A nanobody against a DUF1905 domain-containing protein

A site made of exposed strands and loops asks a binder to cover nonpolar side chains while satisfying the amides, carboxylates and backbone groups between them. Such was the problem on a DUF1905 domain-containing protein from the Terrabacteria group. All structures and outcomes described here were computed, and none was measured.

Target sequence: MLFQATVEATGKTTTGIPVPEEIVTGLGAGKRPPVRVTLNGYTYRTTLGVMGGRTLISVSAAIRQAASVAAGDQLPVTIELDTEPRERA

Starting nanobody: EVQLVESGGGLVQPGGSLRLSCAASGVTFSPIAMGWFRQAPGKGREFVATHLRTSSGDRTNYADSVKGRFTISRDNAGNSVYLQMNSLRAEDTAVYYCLFQGLDPVVPVRAYEYWGQGTQVTVSS

Structure prediction before any mutation:
Amino acid sequence: MLFQATVEATGKTTTGIPVPEEIVTGLGAGKRPPVRVTLNGYTYRTTLGVMGGRTLISVSAAIRQAASVAAGDQLPVTIELDTEPRERA
Amino acid sequence: EVQLVESGGGLVQPGGSLRLSCAASGVTFSPIAMGWFRQAPGKGREFVATHLRTSSGDRTNYADSVKGRFTISRDNAGNSVYLQMNSLRAEDTAVYYCLFQGLDPVVPVRAYEYWGQGTQVTVSS
């Protein structure tokens, strides 16, 4: 699923990306599903969290460095459920 | 309608260079991100490089496998993106696709993406 969001400072050294409720509903897997997230071409695996009633993607300092993004950046975000790999026809 | 056209692919020897170009038509707004992905036979599409335009400046990102060898760039008008590929290796053989991403100016959550049809790069002695 593709949406736009801003990297938000969540603390002095931490950031997160808010996930719109319609995207969370579209994933169909509850409040804290495991997901794959793509930022500026960099894909990583994480679990969605809830902070202050909002669903957030955690973006660590290491992830910010690997994706070359910063707090305040507005960008396209790709999110999908992280399921076990399997062959498909 | 938005159309992306890749060019510059071809057959090259290991250690050689190619420059890929991607031009967009039908774009009514400046894209926020442009990039390159590739797909080798029997594999999924993998990330190569991106150029993200932000209010504080432009940011580039590269897959580890191409860092130091590939350079992404974008013209000032923002409707064309390029990939300079140096020191090419056999494992760089793939179809290369350009990617165009924009943000919806009206619907806050919505973003767009467009893909080109691909250009073949073959690195073989």

Numbering runs sequentially along each chain and follows no antibody scheme. At the start, the binder's CDR3 loop lay along the target strand from Leu2 to Gln4 and joined CDR1 at Pro76, on another target strand. CDR2 and nearby framework residues met the target around Asn40, Ser68 and Asp73. Every substitution was made in the binder, and each trial was compared with the working design, the best sequence up to that point.

1. Isoleucine 32 was changed to valine and arginine 110 to tyrosine. Ile32 had rested on target Pro76, and the backbone of Arg110 had hydrogen-bonded to target Gln4. Predicted binding was unchanged, and the starting design was retained. Both contacts survived, probably because valine is a similar branched hydrocarbon and a backbone bond can be made by many residues.

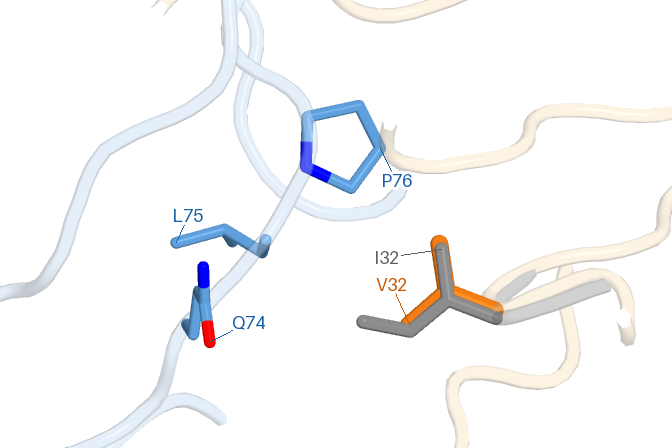
Isoleucine 32 to valine near target Gln74, Leu75 and Pro76, with the old side chain gray, the new one orange and target residues blue. Dashes in these pictures mark polar contacts in a single prediction; a bond that most other predictions lack is treated as absent in the text.

2. Glutamine 101 to arginine was paired with valine 109 to asparagine. Gln101 had lain against target Pro76, while Val109 had touched target Pro20 and Glu22 and bonded backbone to backbone with target Gln4. The variant was predicted to bind worse. It could not be placed reliably, but a new charge beside proline or a loss of nonpolar contact may have been responsible.

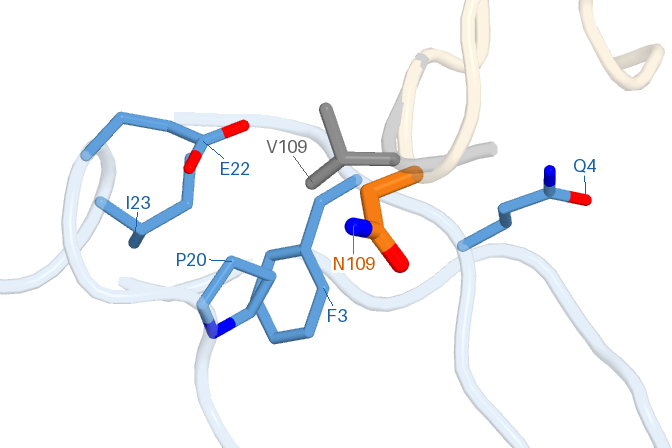
Valine 109 to asparagine near target Gln4, Pro20 and Glu22.

3. This trial changed isoleucine 32 to methionine, serine 56 to histidine and alanine 111 to tyrosine. On the target, Ile32 had met Pro76, Ser56 had grazed Asp73, and Ala111 had sat against Leu2 and Phe3. Predicted binding was greatly reduced, and no dependable complex emerged. A tyrosine ring may not have fitted where a methyl group had met the strand, although that substitution was not tested alone.

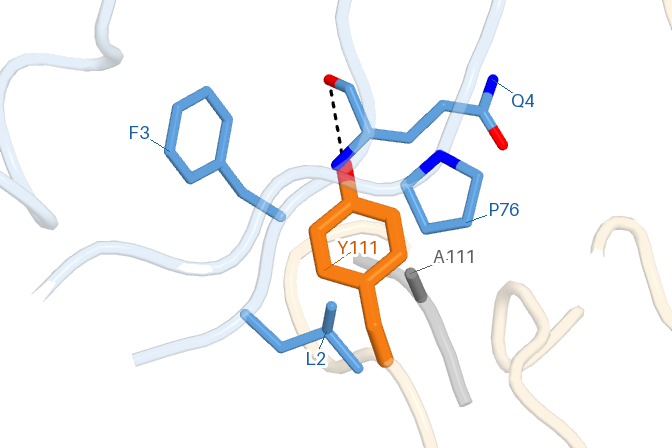
Alanine 111 to tyrosine near target Leu2, Phe3 and Gln4.

4. In CDR3, valine 107 was changed to asparagine and valine 109 to tyrosine. Val107 had only brushed target Gln4, whereas Val109 had bonded to its backbone and touched target Pro20 and Glu22. The variant was expected to be a stronger binder and became the working design. Tyr109 kept the Gln4 and Pro20 contacts but not the one with Glu22. The Asn107 backbone gained a hydrogen bond to Gln4, binder Pro108 lost one, and binder Ala111 now touched Gln4 too. The pair may have seated the loop better along the strand.

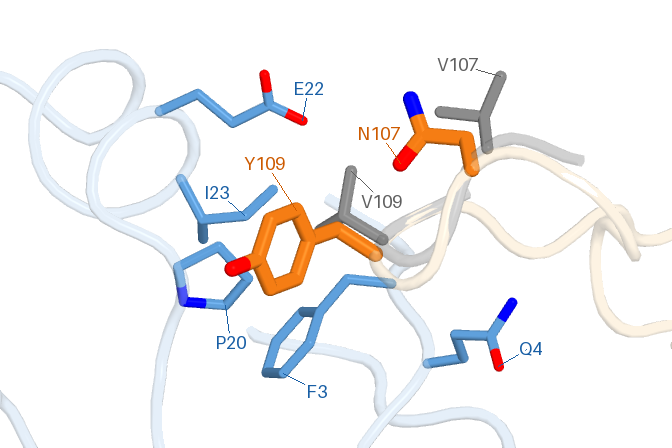
Valine 107 to asparagine and valine 109 to tyrosine near target Gln4, Pro20 and Glu22.

5. Leucine 52 to phenylalanine came with arginine 59 to leucine and alanine 111 to tryptophan. Leu52 had contacted target Asn40 and Leu75, Arg59 had touched target Ser68 and formed a salt bridge with target Asp73, and Ala111 had adjoined target Leu2, Phe3 and Gln4. The set was predicted to be very harmful, leaving the binding geometry uncertain. Crowding by the rings and removal of the charge pair were both plausible causes.

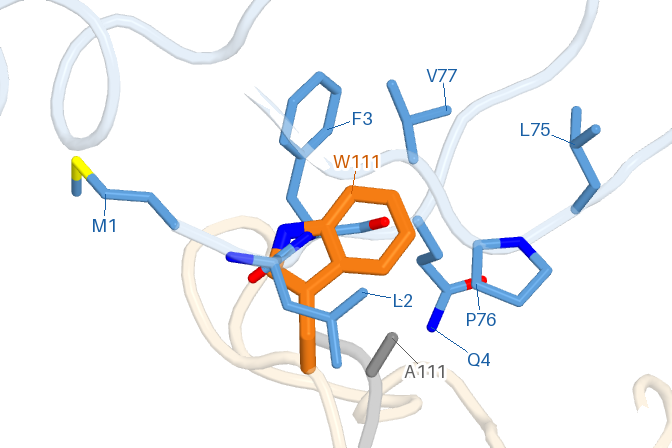
Alanine 111 to tryptophan, overlaid on the earlier design's pose, near target Leu2, Phe3, Gln4 and Pro76.

6. The substitutions were leucine 52 to proline, tyrosine 109 to threonine and tyrosine 112 to glycine. On the target, Leu52 had met Asn40 and Leu75, Tyr109 had met Gln4 and Pro20, and Tyr112 had skimmed Leu2. A much weaker binder was expected, and no clear placement was found. Proline removes a backbone hydrogen-bond donor and glycine adds flexibility, so loop shape may have suffered along with contact area.

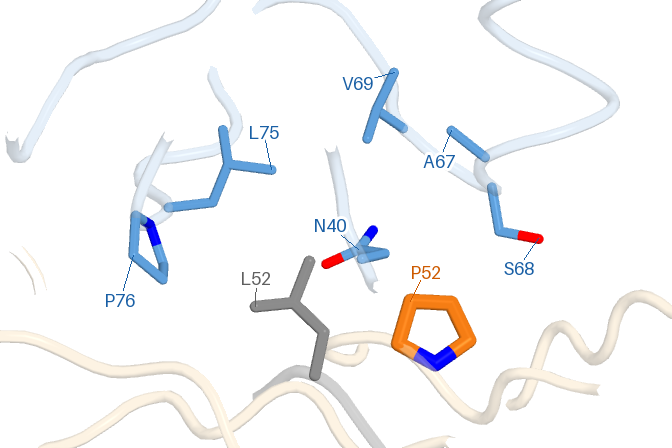
Leucine 52 to proline near target Asn40, Val69 and Leu75.

7. Threonine 50 was changed to valine, aspartate 104 to lysine and proline 108 to threonine. Thr50 had hydrogen-bonded to both backbone and side chain of target Asn40. The Asp104 backbone had bonded to target Gln4, which Pro108 scarcely reached. Predicted binding was reduced. Val50 still touched Asn40 but had no hydroxyl to bond with, a likely cost. The Lys104 and Thr108 backbones bonded to Gln4, while binder Asn107, Arg110 and Ala111 lost their contacts with it. A new bond from binder Ser56 to target Asp73 evidently did not compensate.

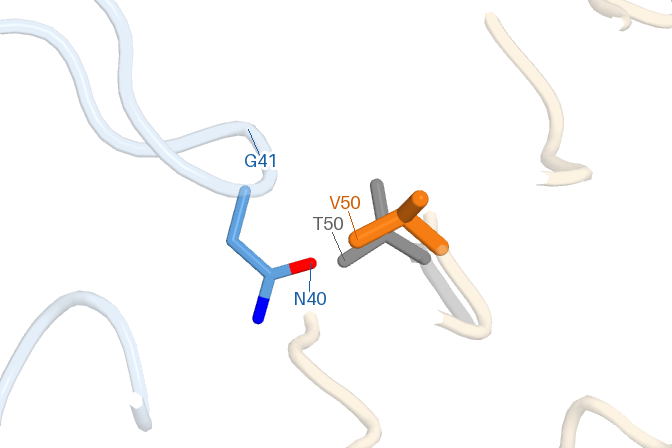
Threonine 50 to valine near target Asn40 and Gly41.

8. Asparagine 107 to valine was combined with tyrosine 109 to glycine. Both old residues had made backbone bonds to target Gln4, and Tyr109 had leaned on target Pro20. The pair was predicted to be harmful. Gly109 kept its bond but lost Pro20, and Val107 made no lasting contact. Binder Leu103 also left target Gln74 and Pro76, and binder Asp104 lost its Gln4 bond, suggesting a wider loosening of CDR3.

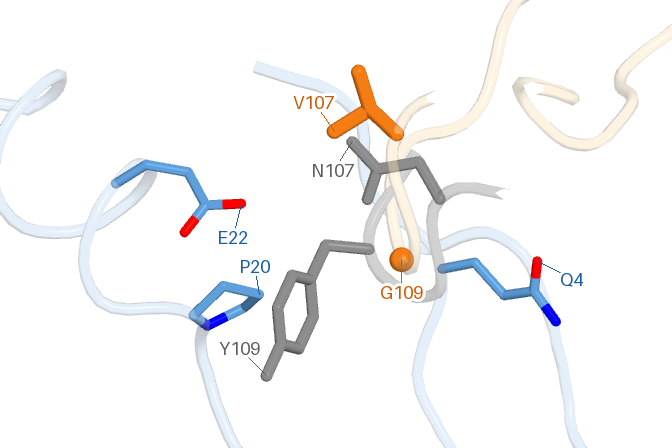
Asparagine 107 to valine and tyrosine 109 to glycine near target Gln4, Pro20 and Glu22.

9. This trial changed isoleucine 32 to aspartate, threonine 54 to valine and aspartate 104 to leucine. Their target partners had been Pro76, Asp73 and, through a backbone bond, Gln4. The variant was predicted to bind far worse and had no trustworthy bound structure. A carboxylate against the proline ring would be costly to strip of water, though the other substitutions may have contributed.

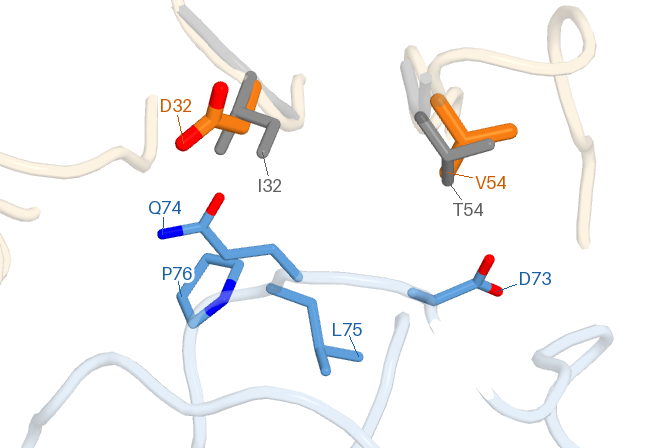
Isoleucine 32 to aspartate and threonine 54 to valine, overlaid on the earlier design's pose, near target Asp73 and Pro76.

10. Arginine 59 to leucine was tried with proline 108 to leucine and arginine 110 to aspartate. Arg59 had touched target Ser68 and paired with target Asp73. Pro108 had grazed target Gln4, to which the Arg110 backbone bonded. Predicted binding fell sharply, and the contacts could not be resolved. As in trial 5, leucine could not supply the salt bridge, and charge reversal at 110 may have added to the loss.

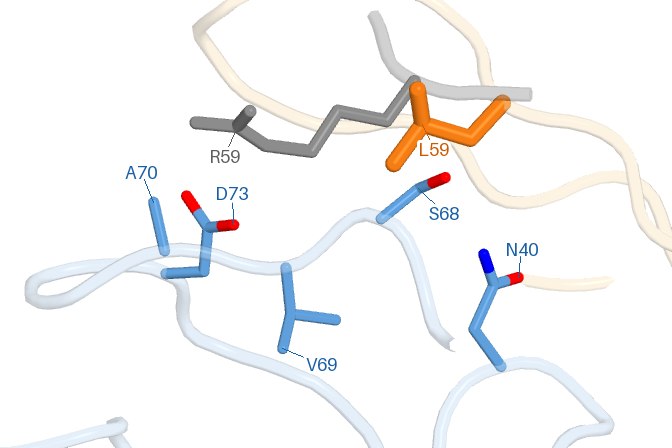
Arginine 59 to leucine near target Ser68 and Asp73.

11. In CDR1, isoleucine 32 was changed to valine and alanine 33 to asparagine. Ile32 had touched target Pro76, while Ala33 had no regular partner. The pair was predicted to be harmless but was not carried forward. Val32 preserved the contact, and Asn33 only brushed target Asn40 and Pro76, apparently too lightly to matter.

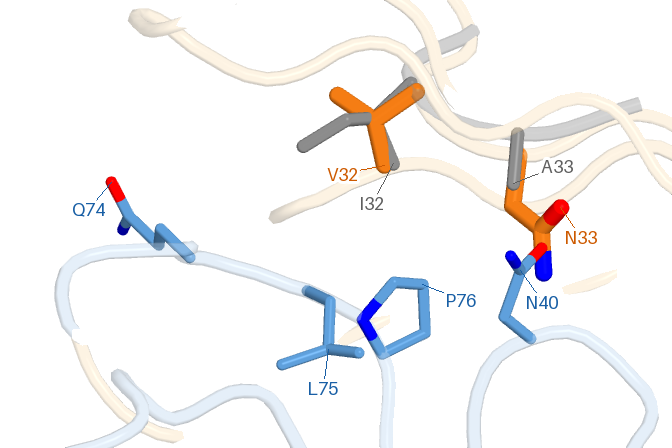
Isoleucine 32 to valine and alanine 33 to asparagine near target Asn40 and Pro76.

12. Glutamine 101 to leucine and glutamate 113 to alanine altered residues that had rested on target Pro76 and Leu2, respectively. The result was expected to be a weaker binder. Leu101 still met Pro76, but Ala113 hardly reached Leu2, and binder Ala111 lost target Gln4. Thinner coverage of that strand was a possible cause, as was loss of the glutamine amide.

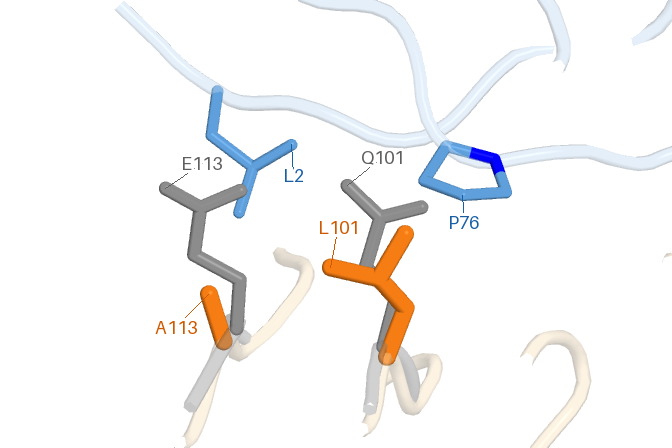
Glutamine 101 to leucine and glutamate 113 to alanine near target Leu2 and Pro76.

13. Serine 56 was changed to asparagine, arginine 59 to lysine and tyrosine 109 to glycine. On the target, Ser56 had skimmed Asp73, Arg59 had engaged Ser68 and Asp73, and Tyr109 had met Gln4 and Pro20. Predicted binding was greatly reduced, even though Lys59 kept the salt bridge and Asn56 added a hydrogen bond to Asp73. The Pro20 contact vanished, binder Leu103 lost target Pro76, and binder Asn107 and Ala111 lost Gln4. As in trial 8, glycine may have slackened CDR3.

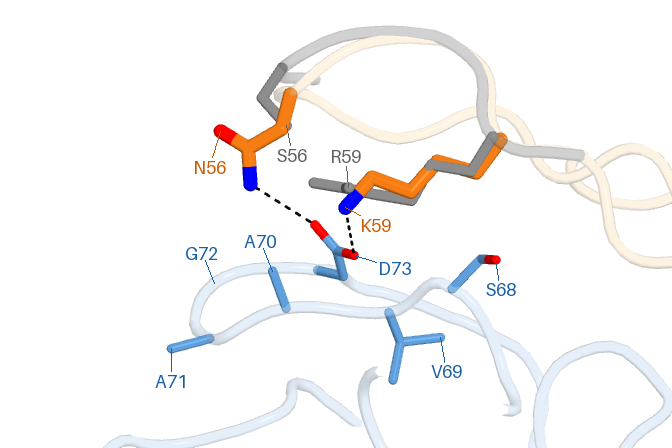
Serine 56 to asparagine and arginine 59 to lysine near target Ser68 and Asp73.

14. The substitutions were glutamine 101 to leucine, leucine 103 to asparagine and tyrosine 112 to alanine. Gln101 had touched target Pro76, Leu103 had spanned target Gln4, Gln74 and Pro76, and Tyr112 had just reached target Leu2. The variant was predicted to bind much worse, with no settled orientation. A polar amide at 103 probably made a poor replacement for a hydrocarbon bridging two strands, but its effect was not isolated.

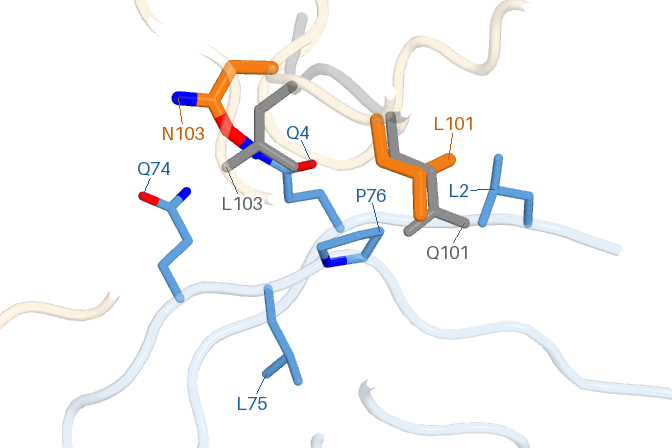
Glutamine 101 to leucine and leucine 103 to asparagine near target Gln4, Gln74 and Pro76.

15. Threonine 50 to serine accompanied threonine 54 to glutamate and alanine 111 to glutamine. Thr50 had bonded to target Asn40, Thr54 had adjoined target Asp73, and Ala111 had fitted against target Leu2, Phe3 and Gln4. A far weaker binder was expected, and the complex was poorly defined. Glutamate may have repelled Asp73, and glutamine may have crowded the strand.

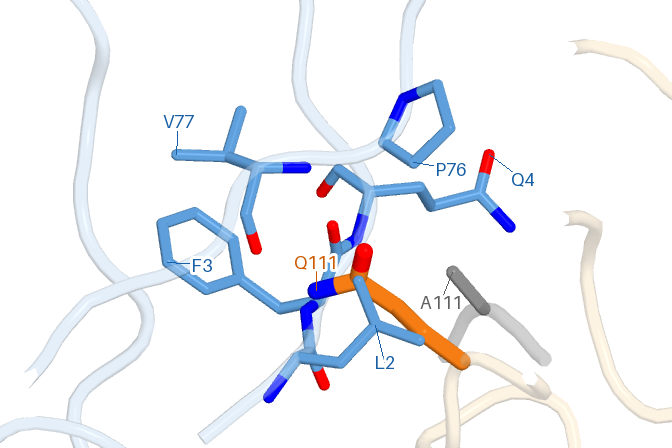
Alanine 111 to glutamine, overlaid on the earlier design's pose, near target Leu2, Phe3 and Gln4.

16. Alanine 33 was changed to asparagine and serine 55 to asparagine. Neither had made consistent contact with the target. Predicted binding was essentially unchanged, so the working design stood. Asn55 stayed clear, while Asn33 hydrogen-bonded to target Asn40 and lay against target Pro76. The new bond may merely have repaid the cost of taking the amides out of water.

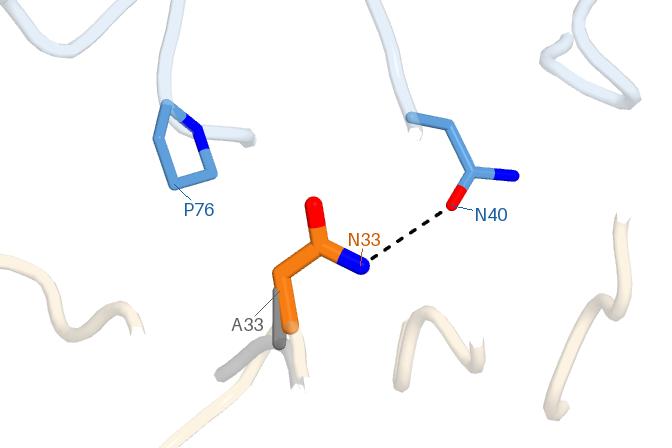
Alanine 33 to asparagine near target Asn40 and Pro76.

17. This trial changed isoleucine 32 to valine, alanine 33 to leucine and glycine 102 to tyrosine. Only Ile32 had had a steady partner, target Pro76. Predicted binding was improved, and all three substitutions entered the working design. Val32 kept Pro76, Leu33 reached target Asn40, and binder Leu103 gained target Leu75. Leucine may have filled spare room, while Tyr102, which made no lasting target contact, may have stiffened CDR3. Their contributions could not be separated.

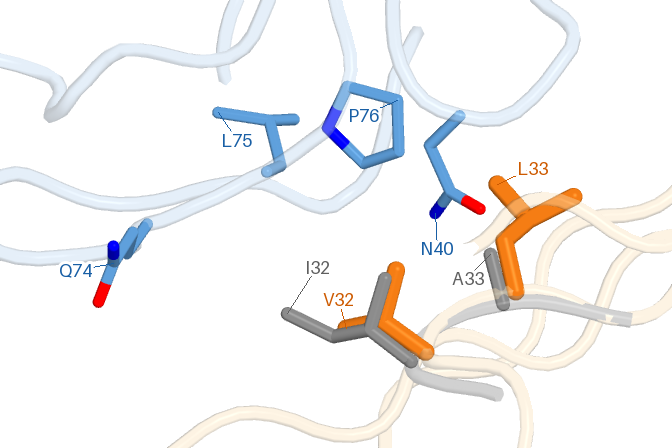
Isoleucine 32 to valine and alanine 33 to leucine near target Asn40, Leu75 and Pro76.

18. Leucine 103 to aspartate was paired with tyrosine 109 to threonine. Leu103 had covered target Gln4, Gln74, Leu75 and Pro76, and Tyr109 had met target Gln4 and Pro20. The pair was predicted to be very harmful, and no reliable arrangement was obtained. Burying a charge in place of leucine was a likely penalty, perhaps compounded by removing the ring from Pro20.

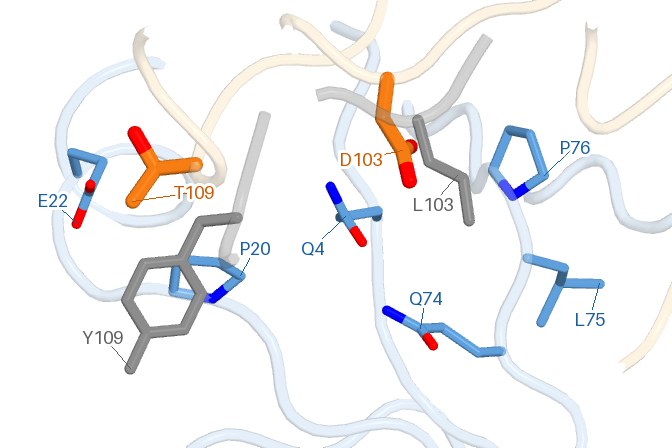
Leucine 103 to aspartate and tyrosine 109 to threonine, overlaid on the earlier design's pose, near target Gln4, Pro20 and Pro76.

19. Threonine 54 was changed to aspartate, leucine 103 to threonine and aspartate 104 to isoleucine. Thr54 had touched target Asp73, Leu103 had bridged the two target strands, and the Asp104 backbone had bonded to target Gln4. The variant was predicted to bind far worse, and its position remained uncertain. Like charges meeting at Asp73 and a shorter, more polar residue at 103 could each have contributed.

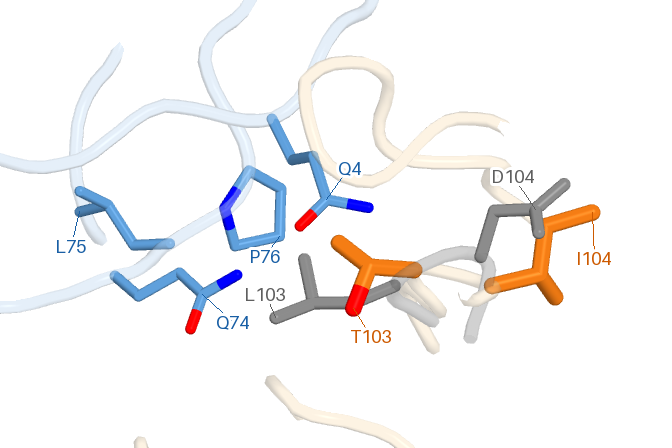
Leucine 103 to threonine and aspartate 104 to isoleucine, overlaid on the earlier design's pose, near target Gln4, Gln74, Leu75 and Pro76.

The best design came from trial 17 and carried Val32, Leu33 and Tyr102 together with Asn107 and Tyr109 from trial 4. It was predicted to bind far better than the starting nanobody, with moderate confidence in the modelled interface.

Final nanobody: EVQLVESGGGLVQPGGSLRLSCAASGVTFSPVLMGWFRQAPGKGREFVATHLRTSSGDRTNYADSVKGRFTISRDNAGNSVYLQMNSLRAEDTAVYYCLFQYLDPVNPYRAYEYWGQGTQVTVSS

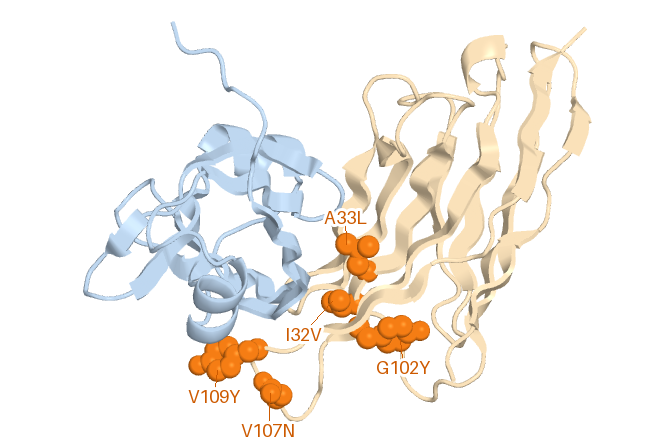
The final complex, with the target pale blue, the binder pale orange and side chains that differ from the start as orange spheres.

The predictions favored a CDR3 that held target Gln4 through the backbone of binder positions 104, 107, 109 and 110. Around these bonds they favored a nonpolar leucine at 103 spanning both strands, a tyrosine at 109 against target Pro20, and a small alanine at 111, with binder Gln101 and Glu113 retained beside target Pro76 and Leu2. Elsewhere they favored a branched hydrocarbon at 32 on target Pro76, the threonine hydroxyl at 50 and leucine at 33 beside target Asn40, and a positive charge at 59 facing target Asp73.

They disfavored binders with bulk at 111, polar residues at 103, glycine or small polar residues at 109, or acids at 32 and 54. Because substitutions always came in groups, these preferences remain inferences, firmest where they recurred. An added hydrogen bond was no guarantee of better predicted binding, particularly when CDR3 lost contact with the strands.